# Shaping a nanobody against MJ1624

The target is the UPF0292 protein MJ1624 from the archaeon Methanocaldococcus jannaschii. Its binding site spans helices, loops and a strand, and combines a cluster of glutamates with a hydrophobic patch bordered by basic residues.

Target sequence: MRRDEYFEKLLEVIEELKIEAEEKPIIVEGKRDVESLEKLGVEGTFIIIAKTPIYLIADELVRKRVKEVILLTDFDRRGRMLAKAIIEEFRHRGIKVNTKIRHEIFIYTNSGIRDIESLFSYVNKRLF

The binder is a nanobody of 121 residues, with this starting sequence: EVQLVESGGGVVQPGGSLRLSCAASGFTIRLRAMSWVRQAPGKGPEWVSSIWGARGRTLYADSVKGRFTISRDNSKNTLYLQMNSLRPEDTALYYCARDNFGIFVEDLDYSSQGTLVTVSS

In silico complex, binder last:
């Protein structure tokens, strides 16, 4: 069944996220996204972008010698526009923006969530 | 609830050493960016050092490079700052914080109340 296959792949993506987060900060929009990821067992340095202009965050990441970040903004129009702005600003600073995990989450939830805040609830409902 | 409790401050002569500890509860420090910040009397907060990532990548302010060492013990959920070759200008309230890589020191996620280090001859 396509749905069961997608769920198993989603769990694999979450495990990949845990590994990647060991050495790469995760960009999210808000605190509730962090809570959702933490409930899934994702540990890491979370950057909540909504509080600070993107160019100032890029300056801090350069100072901290960060070379790559994981992008987990929302999947709606606003989250896609924010993602584009982050990618462009960070590219100018030589900071790689990993968008693969965000894309795979969108696919393997079958477009069934609009934000990372909802990811834990989506997964939890399917485990039980 | 997230709490950070530091200790190890005191009075020391120039050239001396102190080790600060910061015990964390309510979260695991292993993968979080953690920082030491200091505030001298009458001055604003100054970032001192950070440790982040699973490999424990470390960063230092130029004023403390070569004298201070940040470390952590994940089994005790505790952050450390080893301060060697202390100078009178290192006199400050030292506190630890969970760092969200913010622009200003006051943008830190959670912070401790601080431990006083006084370096005087």

All structures and binding outcomes here are computed, and none comes from measurement. Residues are numbered sequentially along each chain, without an antibody numbering scheme. Each round alters the running best, which is initially the starting design.

## The hydrophobic patch and its charged neighbours

In round 1, the binder changes F101->L and I103->V together appear to impair predicted binding slightly. The ring of binder F101 lies against target P25, T45, I47, L61, K64 and V66. Leucine keeps P25, T45 and K64 but no longer reaches the aliphatic I47, L61 and V66. Binder V103 retains the contact with target L56 and adds T52. Poorer coverage of the patch is a plausible cause, although this round cannot separate the two changes. Neither is kept.

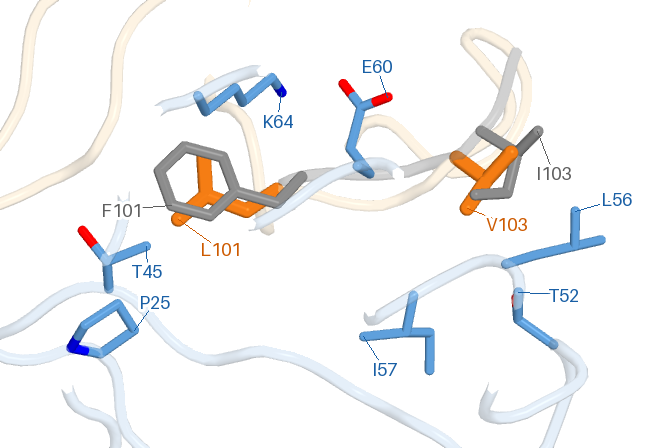
F101->L and I103->V, with old side chains in gray, new ones in orange, and target residues including P25, T45, T52, L56 and K64 in blue. In every panel, a dashed line is a polar contact in that particular model; the text goes by what most predictions agree on, which may be fewer bonds.

For round 2, consider R57->Y. Relative to the running best, predicted affinity is neither raised nor lowered. Binder R57 forms a salt bridge with target E23, which tyrosine only grazes. This bridge seems dispensable here, perhaps because binder R55 also pairs with E23, or because new backbone hydrogen bonds from binder T28 and L31 to target E43 and G44 compensate. The running best retains R57.

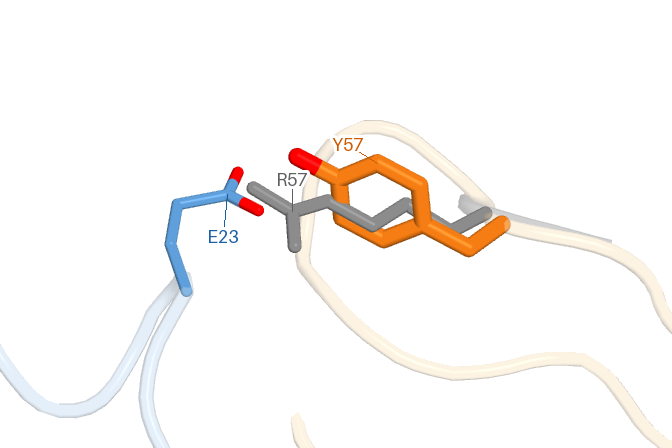
R57->Y beside target E23.

Round 3, N100->M, brings no real departure from the running best in computed affinity. Binder N100 sits at the fringe of target F46 and I47, whereas methionine settles against F46 and I48. Elsewhere the effects are mixed: binder F104 gains contact with target L56, but binder D99 approaches the like charge of target E60, and binder W47 leaves target K64. Gains and losses may cancel, and the change is dropped.

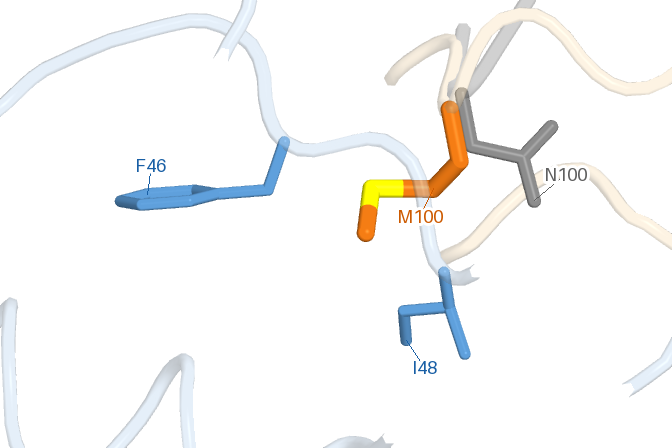
N100->M with target F46 and I48.

In round 4, D99->S is predicted to be a strongly affinity-reducing change. Binder D99 forms a salt bridge with target K64, and with serine in its place the nanobody cannot be positioned reliably on the target. There are thus no new contacts to interpret. A reasonable inference is that the carboxylate secures the lysine at the rim of the hydrophobic patch, which a short, neutral side chain does poorly. D99 stays.

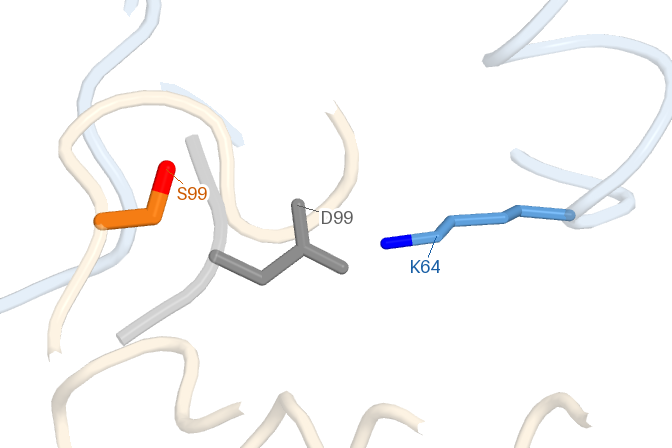
D99->S next to target K64.

## The acidic helix and the adjoining patch

In round 5, A54->S and I103->V together appear to improve modelled binding. Binder A54 uses its backbone to hydrogen-bond with target E22 and E23. Serine preserves these bonds and adds one from its side chain to E23, a natural pairing of hydroxyl and glutamate. At binder position 103, valine rests on target L56 just as isoleucine does. The new hydrogen bond is an attractive explanation, but the gain belongs to the pair, and both changes enter the running best.

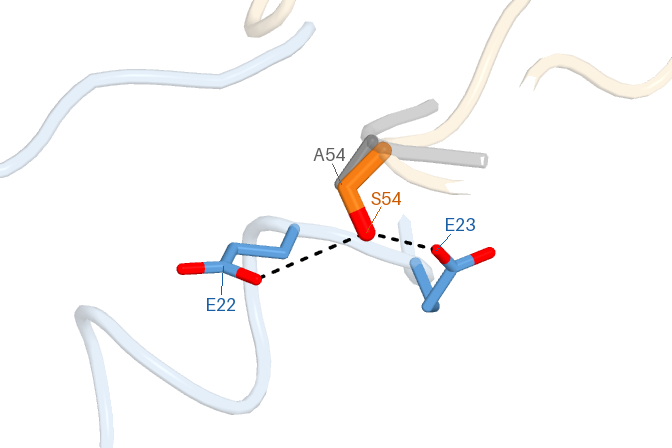
A54->S with target E22 and E23.

Round 6 takes F101->L alone. Relative to the running best, predicted affinity is sharply lowered. Phenylalanine spans the target patch from P25 and T45 to L61 and V66, while the leucine variant yields no trustworthy binding arrangement. Together with round 1, this suggests that the patch suits a broad aromatic ring better than a smaller, branched side chain. The contacts do not explain why the penalty is so much larger this time. F101 is retained.

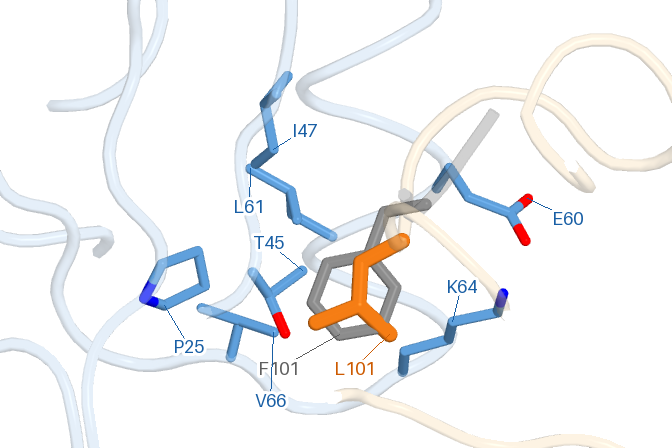
F101->L among target P25, T45, I47, E60, L61, K64 and V66.

Round 7, R57->S, gives a decline from the running best in expected affinity. The salt bridge to target E23 disappears, and serine finds no lasting partner. Binder S54 also loses its backbone hydrogen bonds to target E22 and E23. Since tyrosine is tolerated in round 2, loss of charge alone is an incomplete explanation. A large side chain at binder position 57 may help hold the neighbouring loop against the helix. The change is rejected.

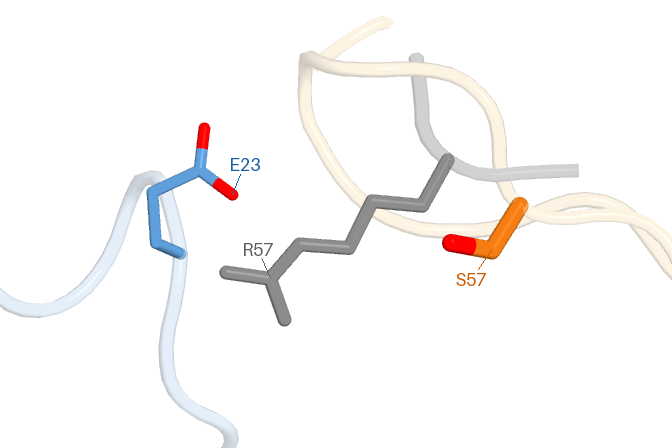
R57->S near target E23.

## The binder's long loop and the acidic flank

In round 8, L108->F is modelled as an affinity-enhancing change. Neither leucine nor phenylalanine at this binder position touches the target consistently, and the only difference elsewhere is that binder W47 stops resting on target K64. The contacts therefore do not account for the gain. An effect on the shape of CDR3, the long binder loop carrying D99 and F101, is possible but conjectural. F108 is carried forward.

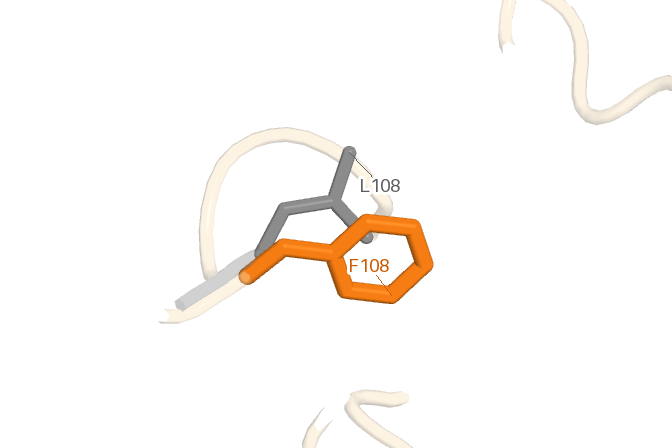
L108->F, with no target residue close enough to be drawn.

In round 9, G102->Y appears to have no appreciable effect on predicted binding. Binder G102 only brushes target E60, whereas tyrosine hydrogen-bonds to the backbone of target I48. Binder N100 and R57 also gain bonds to the target backbone. Against this, binder R32 loses a salt bridge to target E43, and binder D99 nears target E60. The added hydrogen bonds may be offset by poorer electrostatics, and the tyrosine is not adopted.

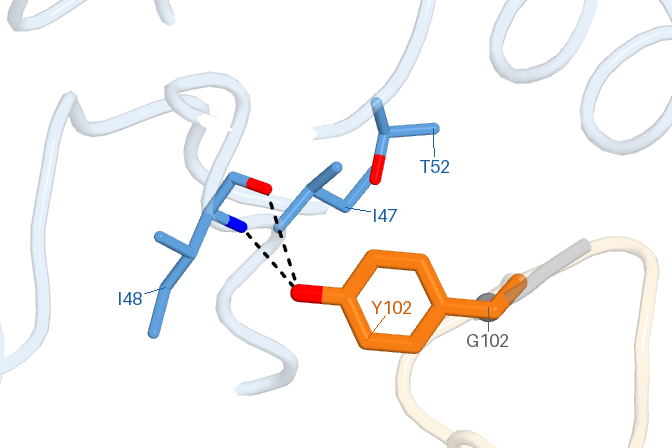
G102->Y with target I47, I48 and T52.

For round 10, consider L31->K. Computed affinity is lowered relative to the running best. Binder L31 lies against target E22 and E43, but lysine keeps only the E43 contact and forms no salt bridge with either. Binder T28 and R32 also lose their polar links to E43. Glutamate has a nonpolar stem as well as a charged tip, and leucine may be exploiting those stems, so an acidic neighbourhood does not automatically call for a positive charge. L31 stays.

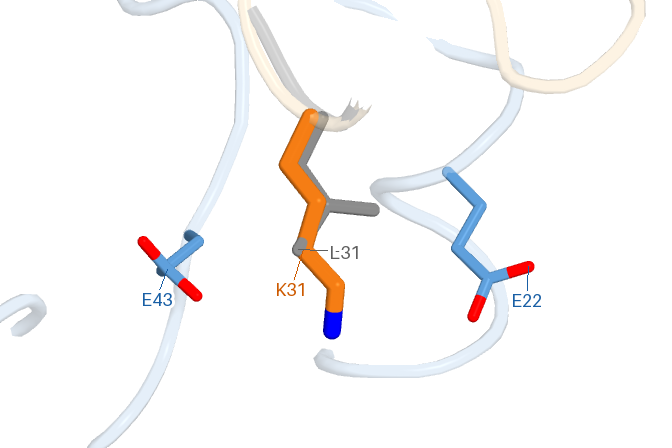
L31->K beside target E22 and E43.

Round 11, V105->P, shows a decline in predicted affinity from the running best. Neither residue at this binder position makes a persistent target contact, although binder S54 loses its packing against target E22. Proline restricts the backbone and removes an amide hydrogen, so it may distort the long loop, but direct contacts offer little explanation. The valine is kept.

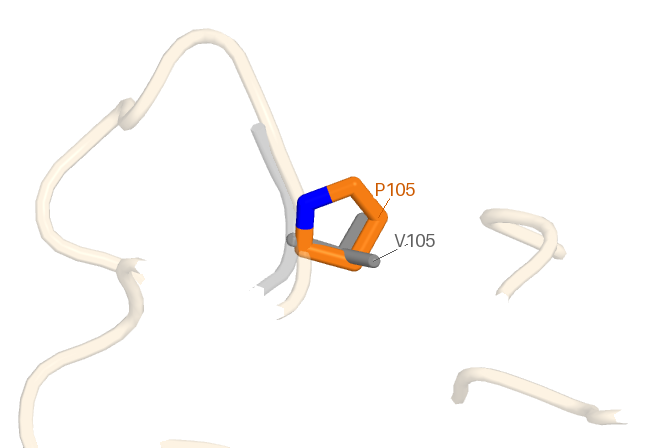
V105->P, with no target residue near enough to appear.

In round 12, the G102->S variant is predicted to be affinity-enhancing. Serine, like the binder glycine it replaces, makes only glancing contact with target E60, so the contacts leave the gain unexplained. Simply stiffening the loop by removing glycine seems insufficient, because tyrosine here gives no net benefit. A small polar side chain may fit the loop better. S102 joins the running best.

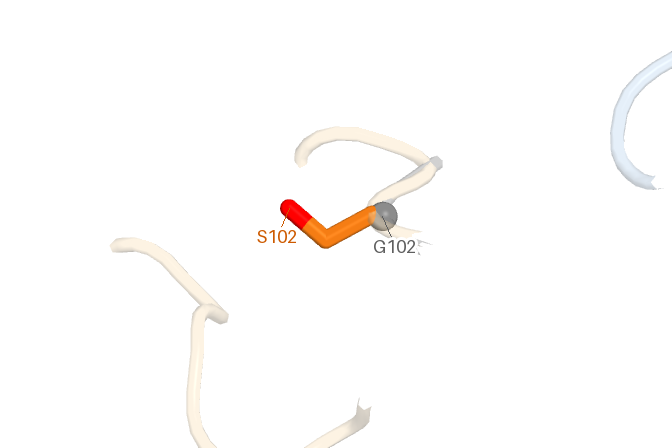
G102->S, with no target residue within drawing range.

## The glutamate cluster and the strand

In round 13, R32->Y and S54->G together appear to impair modelled binding. Binder R32 forms salt bridges with target E38 and E43, whereas tyrosine merely skims target V34, G44, T45, F46 and I48. Glycine at binder position 54 gives up the hydrogen bonds to target E22 and E23. The nanobody shifts, and its R30 trades target E22 for E43. Polar attachments are lost at both positions, so neither change can be blamed alone. Both are discarded.

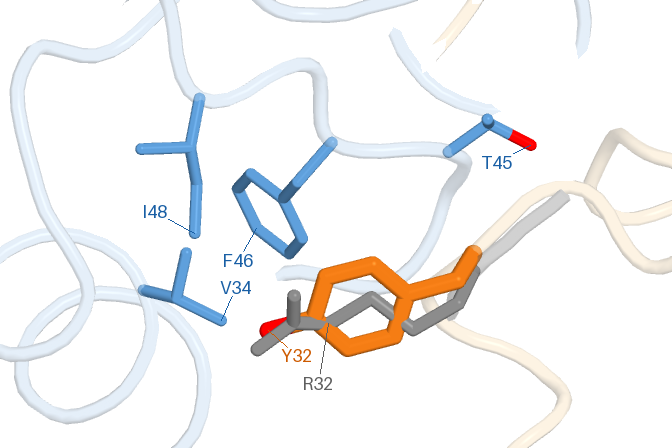
R32->Y with target V34, T45, F46 and I48, the old binder laid onto the new pose.

Round 14 introduces R30->H. Relative to the running best, expected affinity is essentially unchanged. Binder R30 pairs with target E22, while histidine has no stable contact, and binder L31 also slips off E22. The salt bridge may contribute little overall, as is common when water competes for charged groups. The running best keeps R30.

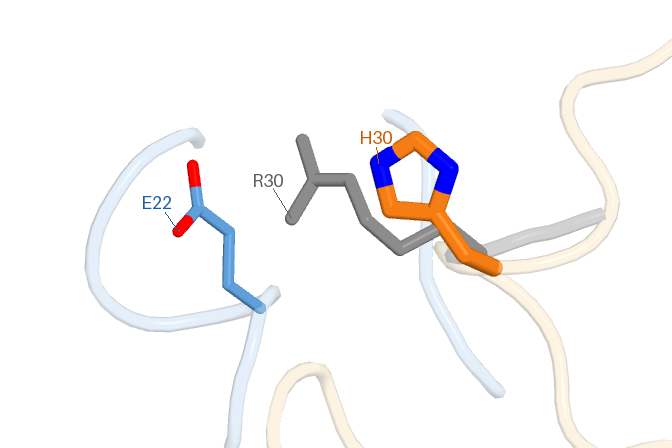
R30->H near target E22.

Round 15, N100->L, brings a steep decline from the running best in computed affinity. Binder N100 lightly touches target T45, F46 and I47, and leucine is similarly loose against F46, I47 and I48. Binder L31, R32 and S50 lose packing contacts, while W52 and R55 gain them. Methionine is tolerated in round 3, so hydrophobicity alone is unlikely to be the problem. Leucine's bulky branched end may fit less easily, although the running best has also changed and the contacts do not explain so large a loss. N100 stays.

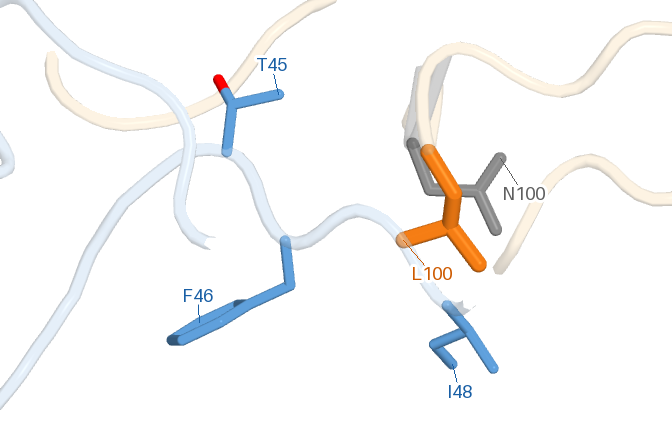
N100->L with target T45, F46 and I48.

In round 16, the combination of S54->A and T58->P is predicted to be affinity-neutral. Alanine at binder position 54 keeps the backbone hydrogen bonds to target E22 and E23 and loses the side-chain bond to E23. Binder position 58 has no sustained target contact as either residue. Unless proline compensates, the serine hydroxyl matters less than round 5 might suggest. Neither change is kept.

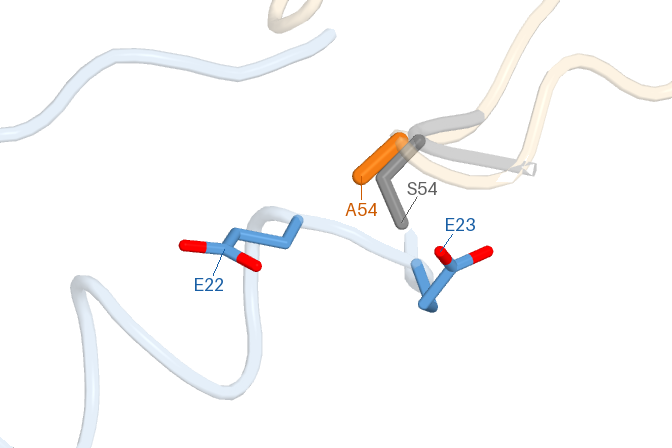
S54->A beside target E22 and E23.

## The interface as a whole

The overall best design is the one from round 12, carrying A54->S, G102->S, I103->V and L108->F. Its predicted binding is far better than that of the starting design.

Final sequence: EVQLVESGGGVVQPGGSLRLSCAASGFTIRLRAMSWVRQAPGKGPEWVSSIWGSRGRTLYADSVKGRFTISRDNSKNTLYLQMNSLRPEDTALYYCARDNFSVFVEDFDYSSQGTLVTVSS

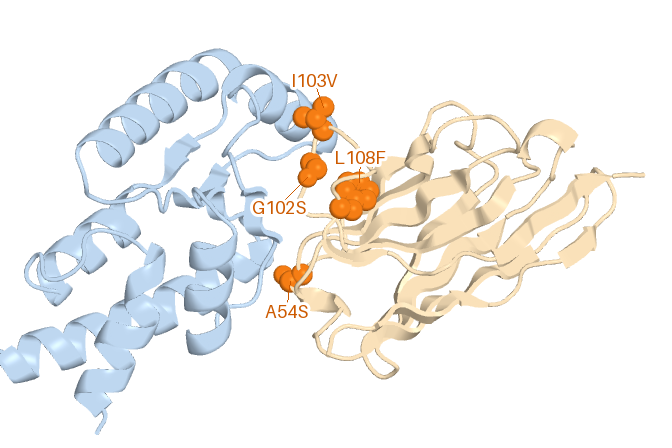
The whole final complex, with the target in pale blue, the binder in pale orange and the side chains that differ from the start as orange spheres.

The predictions favor an interface built around binder F101, whose aromatic ring covers the target patch of P25, I47, L61 and V66, and binder D99, whose negative charge meets target K64. On the acidic side, they favor a nonpolar leucine at binder position 31 and a large residue, arginine or tyrosine, at 57. Serine or alanine at binder position 54 maintains the backbone bonds to target E22 and E23, and binder R32 pairs with target E38 and E43, although neither position is tested alone. Binder position 30 tolerates histidine.

In the binder's long loop, the predictions favor serine at 102 and phenylalanine at 108 despite their scant target contact, with valine at 103 resting on target L56. They disfavor leucine at binder position 100 or 101, serine at 57 or 99, lysine at 31, proline at 105, and tyrosine at 32 combined with glycine at 54.